A minibinder for a DUF2267 domain-containing protein

A phenylalanine near the C-terminus marks the site addressed on this target, a DUF2267 domain-containing protein from Gammaproteobacteria. Side chains of a 63-residue minibinder gather around its ring. All structures here are predicted, and every effect on binding is computed from the modelled interface rather than measured.

Target sequence: MQTEEFINRVEQAGISDRTVATNVSFATIEALCLHLPQEEIRQMTSQLPSELSQAALKGGQQQTGEADSKVELEDFYTEVATRADMSADDVREPVRVVINTFKKAVTTGEFVDVTFELPADINTLLAS

Starting binder: MSAKEMFLEVAEELNIPPEDRADVKIGVQQFLPGGEKALTISALKTKEDWKRTVKAYLEAAAQ

Co-folded model of the target and the binder:
């Protein structure tokens, strides 16, 4: 699918402001890839639209090599908020909408793979 | 064999639909005993451990 269709699905799923839908979509994908192995990022980019694939790669390039095991869900919301230029409170619901859209955009096998690679506290976002 | 490979084989053997597998994996991770929600799936070292634990989770979730 194209990036425009991904954003359309995010809007239809509950983010009526297209600027917010666009910014949070890019920020969420970028922030997820702070916490994924490079091999998983490459597999994921083969299934994402090109602009969102660039966001994924950008997130992977920001990794510091620090231990991820202590990253909490609240830290993740802050990472998205910073990248979307929003407050952490404002991104909570939009992040869930983007994650659900992402789940439907990739294969079920790829989504399972992501659940094995993300820090445990962040994994709660992927639960239905 | 990796934890992911063991889980996927167990999911096939137990006829878990592909669309449910992510939720089952996350549910197992949260279900693991010891009173700690942070007990990692690394405690499941064999396919037999995975199968026993997935079955126990599914039975608990069905109640």

That phenylalanine, target F116, initially meets binder K4 and F7 from helix 1, K25 from helix 2, I41 from a loop and W50 from helix 3. Helix 2 also lays A22 against target F111 and I26 against target T115, L126 and A127. Each variant is made from, and compared with, the incumbent, the best design so far.

1. E9A removes a helix 1 glutamate that has no lasting contact with the target. The change is strongly disfavored by the calculation. The variant cannot be placed reliably on the target, a result the contacts do not explain.

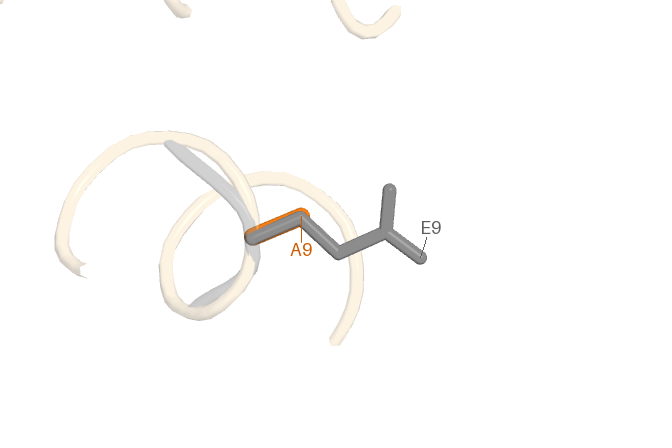
E9A laid onto the earlier pose, with the old side chain gray and the new one orange; target residues, blue in close-ups, are too distant to appear. Here and below, any dashes link polar atoms that lie close in one sampled model; the text goes by what most predictions agree on, which may be fewer bonds.

2. S42D puts a carboxylate on a binder loop, where the serine makes no persistent target contact. It is predicted to improve binding, and the variant becomes the incumbent. D42 finds no steady partner either. An effect on the loop that presents I41 to target F116 is possible but unproven.

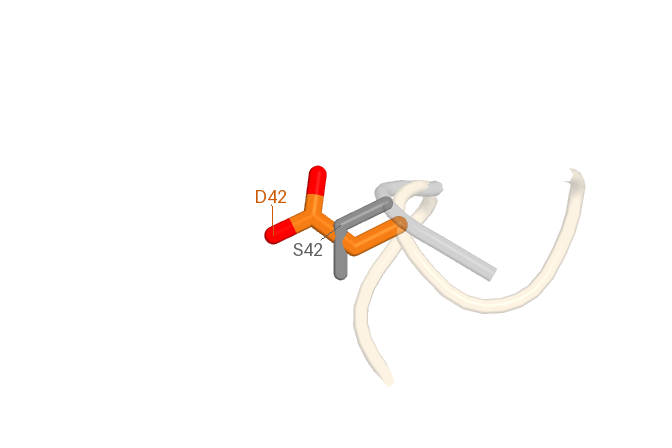
S42D, with no target residue near enough to draw.

3. P33A replaces a helix 2 proline that does not consistently touch the target. The variant is superior by the score, so A33 is carried forward with D42. The alanine likewise stays out of contact. Because proline lacks the backbone NH used in helical hydrogen bonds, the benefit may come from a more regular helix.

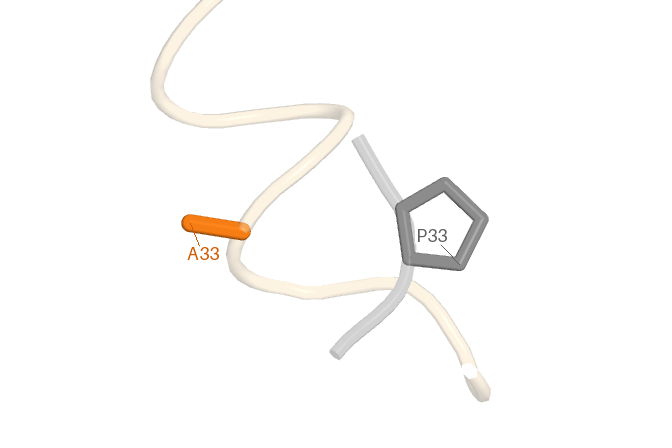
P33A, with the old binder laid onto the new pose and no target residue in range.

4. Q29M exchanges a helix 2 glutamine, hydrogen-bonded to target N123, for a nonpolar chain of similar size. This is computed to be highly unfavorable. No dependable pose emerges. Methionine cannot reproduce the hydrogen bonding of an amide, which suggests that the polar tip matters.

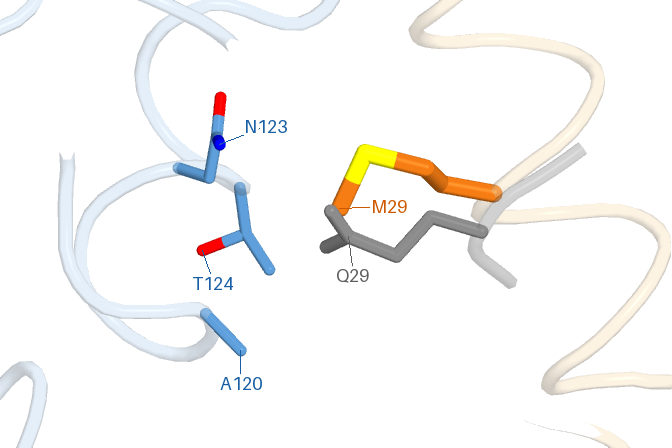
Q29M beside target A120, N123 and T124.

5. Q29D offers target N123 a shorter, acidic partner in place of the same glutamine. The variant is far inferior by the score. D29 still hydrogen-bonds to N123, so the bond alone is insufficient. With one methylene fewer, aspartate may reach its partner only at a cost to the surrounding fit.

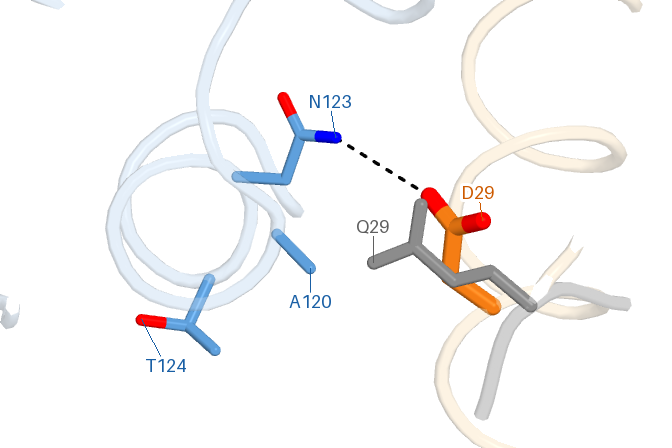
Q29D with target A120, N123 and T124.

6. F7M substitutes a flexible chain for the helix 1 ring that rests against target F116. It is predicted to impair binding severely. M7 still meets F116, so the likely loss is in the quality of packing: a flat, rigid ring may complement another aromatic ring better than methionine does.

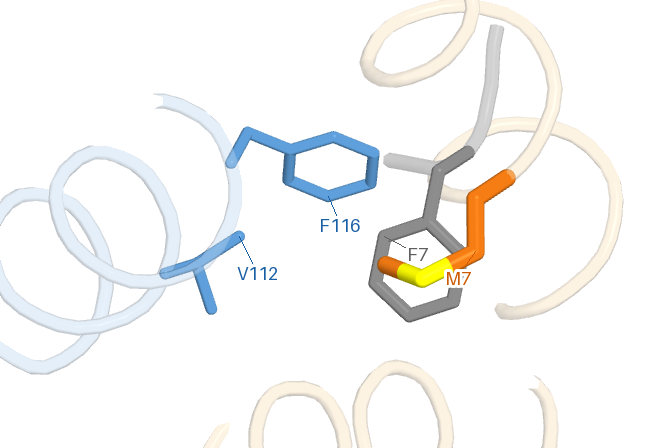
F7M near target V112 and F116.

7. Q29T trades the glutamine bonded to target N123 for a short, branched residue bearing a hydroxyl. The calculation disfavors it by a wide margin. T29 holds no stable target contact. Its hydroxyl probably falls short of N123, and branching next to the backbone generally suits helices poorly.

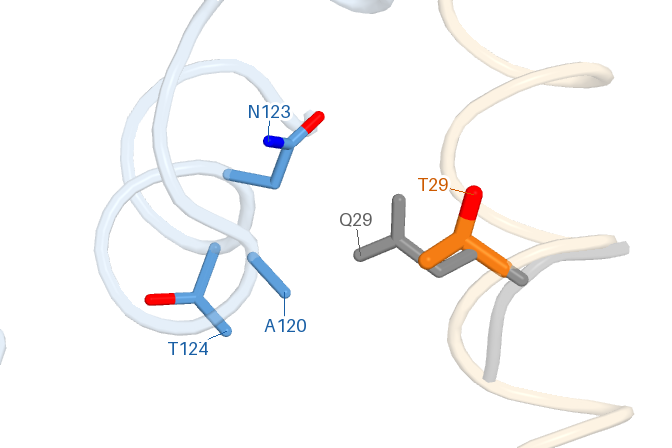
Q29T alongside target A120, N123 and T124.

8. Q29R installs a long, positively charged side chain where glutamine meets target N123. The result is computed to be very unfavorable, and the incumbent keeps Q29. The variant's placement is uncertain, leaving no contacts to interpret. Arginine hydrogen-bonds readily, so its length or charge may be the difficulty.

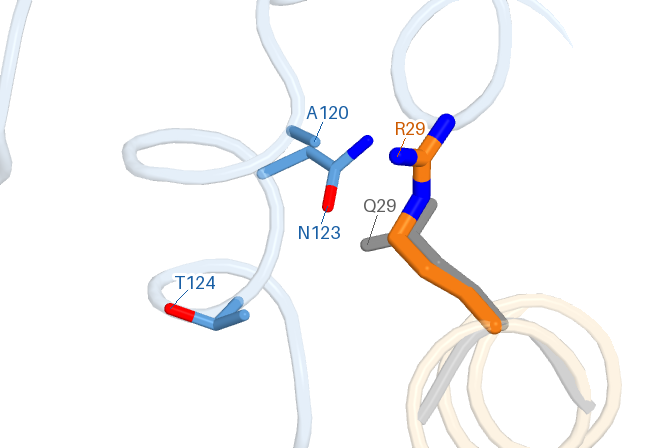
Q29R laid onto the earlier pose, with target A120, N123 and T124.

9. Q30M alters the next glutamine of helix 2, which only grazes target T124. Predicted binding is essentially unchanged, and the incumbent stays. M30 has no regular contact with the target, suggesting that the glancing touch contributes little.

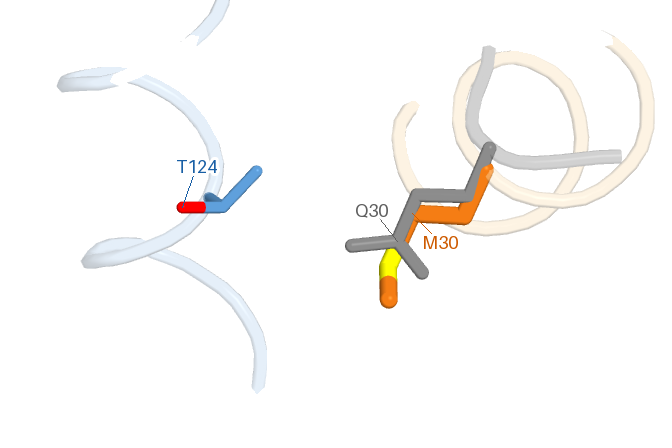
Q30M near target T124.

10. Q29E converts the amide that bonds to target N123 into a carboxylate of the same reach. The change is favored by the calculation and joins D42 and A33 in the incumbent. E29 keeps the hydrogen bond and also packs against target A120. A hydrogen-bond acceptor at just this distance from the backbone would account for the series, since aspartate and threonine are shorter, methionine is nonpolar and arginine is a longer donor. Negative charge alone cannot explain the gain, because aspartate shares it.

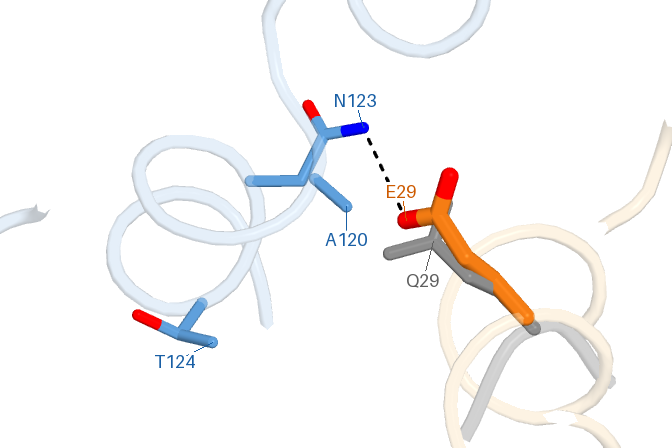
Q29E with target A120, N123 and T124.

11. E19V places a small hydrophobic residue early in helix 2, where glutamate brushes target T108. The variant is about level with the incumbent by the score and is not retained. V19 touches T108 just as lightly, while binder I26 gains packing against target N123. Neither this addition nor the lost charge appears decisive.

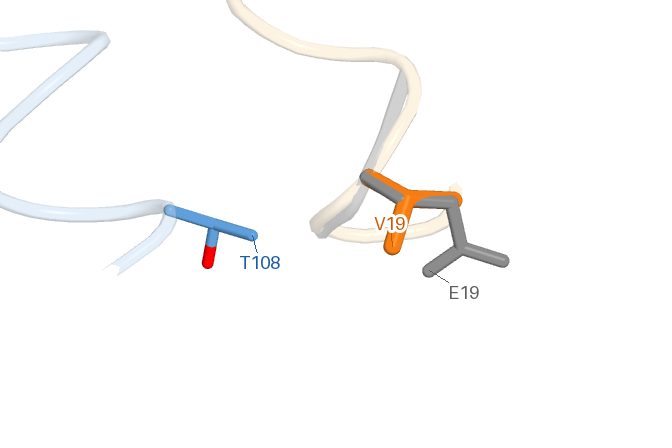
E19V beside target T108.

12. L8P introduces proline into helix 1, at a leucine in marginal contact with target V112. A large impairment of binding is predicted. P8 has no steady target contact, the binder shifts, and the salt bridge from binder K4 to target D113 disappears. Proline probably distorts the helix that positions K4 and F7, spreading the damage beyond its own site.

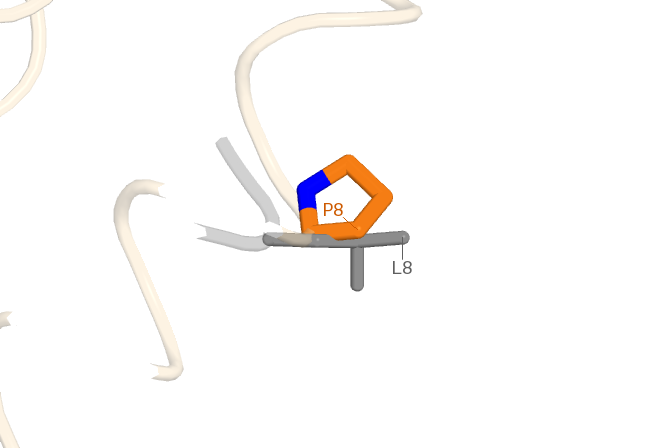
L8P, with the old binder laid onto the new pose and no target residue close enough to show.

13. D23Y replaces a helix 2 aspartate that lies against the target's last residue, S128, and hydrogen-bonds to its side chain and backbone. The change is computed to be roughly neutral, so D23 remains. Y23 instead hydrogen-bonds to target K103 and packs against F111 and A127, while binder I26 gains contact with target N123. The new interactions seem to repay the loss of the old ones without exceeding them.

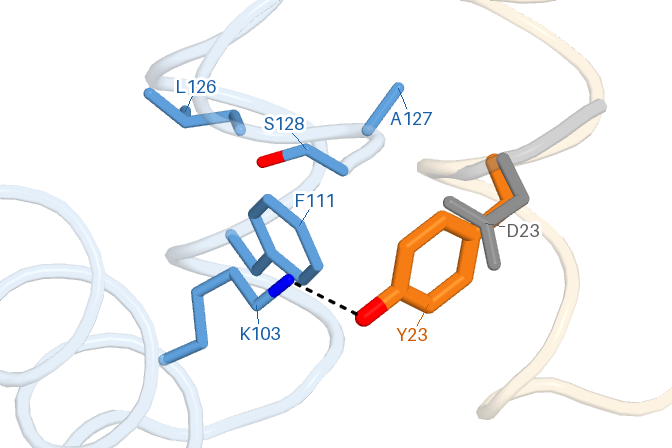
D23Y among target K103, F111, L126, A127 and S128.

14. K4I removes the helix 1 lysine that lies against target D113 and F116 and forms a salt bridge with D113. By the score, the variant is greatly inferior. The prediction settles on no trustworthy pose. Lysine offers both a hydrocarbon stem for packing and a positive tip for the aspartate, and isoleucine presumably lacks the necessary reach and charge.

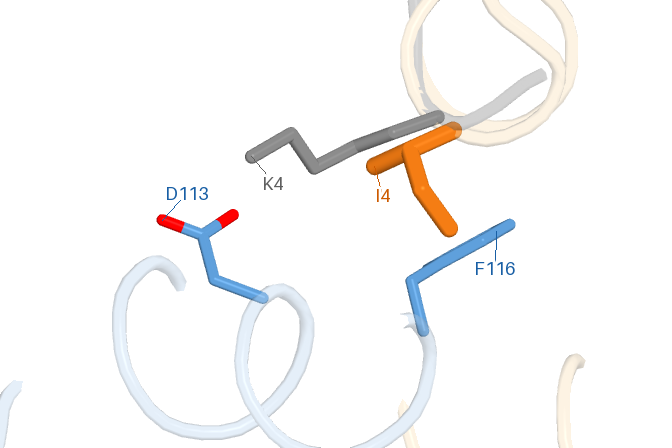
K4I laid onto the earlier pose, with target D113 and F116.

15. P18S swaps a proline near the start of helix 2, in faint contact with target T108, for serine. The calculation shows no real preference, and the incumbent stands. S18 skims T108 in the same way. Proline is generally tolerated in the first turn of a helix, which may be why removing it here brings none of the benefit predicted for P33A.

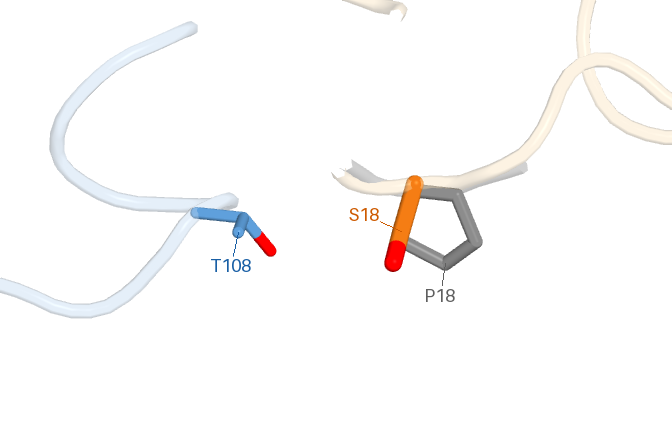
P18S next to target T108.

16. A38G strips the methyl group from a loop alanine with no sustained target contact. Predicted binding stays about the same, and the change is not adopted. G38 also lacks a partner, and the loop apparently tolerates the added flexibility.

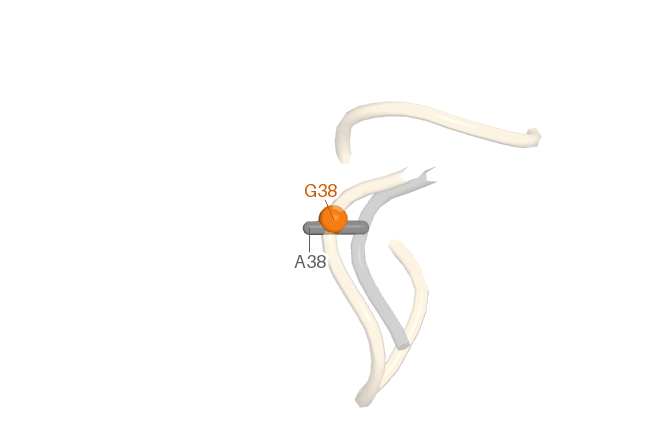
A38G, with no target residue close enough to appear.

The best design overall is S42D+P33A+Q29E. It is far superior to the starting binder by the score, and its interface is predicted with confidence.

Final binder: MSAKEMFLEVAEELNIPPEDRADVKIGVEQFLAGGEKALTIDALKTKEDWKRTVKAYLEAAAQ

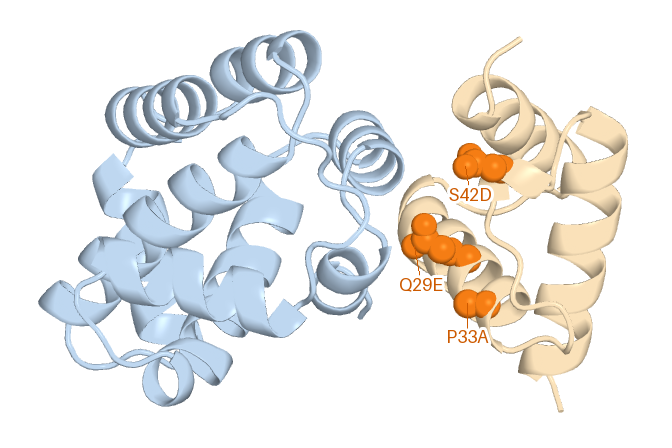
The final complex, with the target pale blue, the binder pale orange and the side chains from S42D+P33A+Q29E as orange spheres.

The predictions favor a binder that surrounds target F116, here with A3, K4, F7, K25, I41 and W50. Within this group they prefer an aromatic ring to methionine at position 7, and at position 4 a long, positive side chain that pairs with target D113. Binder helix 2 supplies the rest of the interface: A22 meets target F111 and V112, K25 bonds to the backbone of target T115, and I26 covers target T115, L126 and A127. Binder A3, A22, K25, I26, I41 and W50 are never varied, so their importance is inferred from contacts alone.

At binder position 29, the calculation favors an acceptor of glutamine's length for target N123, with glutamate the best of those tried. Position 23 accepts either aspartate or tyrosine, through different partners, and positions 18, 19, 30 and 38 tolerate the changes tested. Away from direct contact, A33 and D42 are preferred. The predictions argue against proline at position 8, loss of the lysine at 4, and a shorter, nonpolar or positive residue at 29. They also disfavor alanine in place of E9, a reminder that a residue with no steady target contact is not necessarily free to change.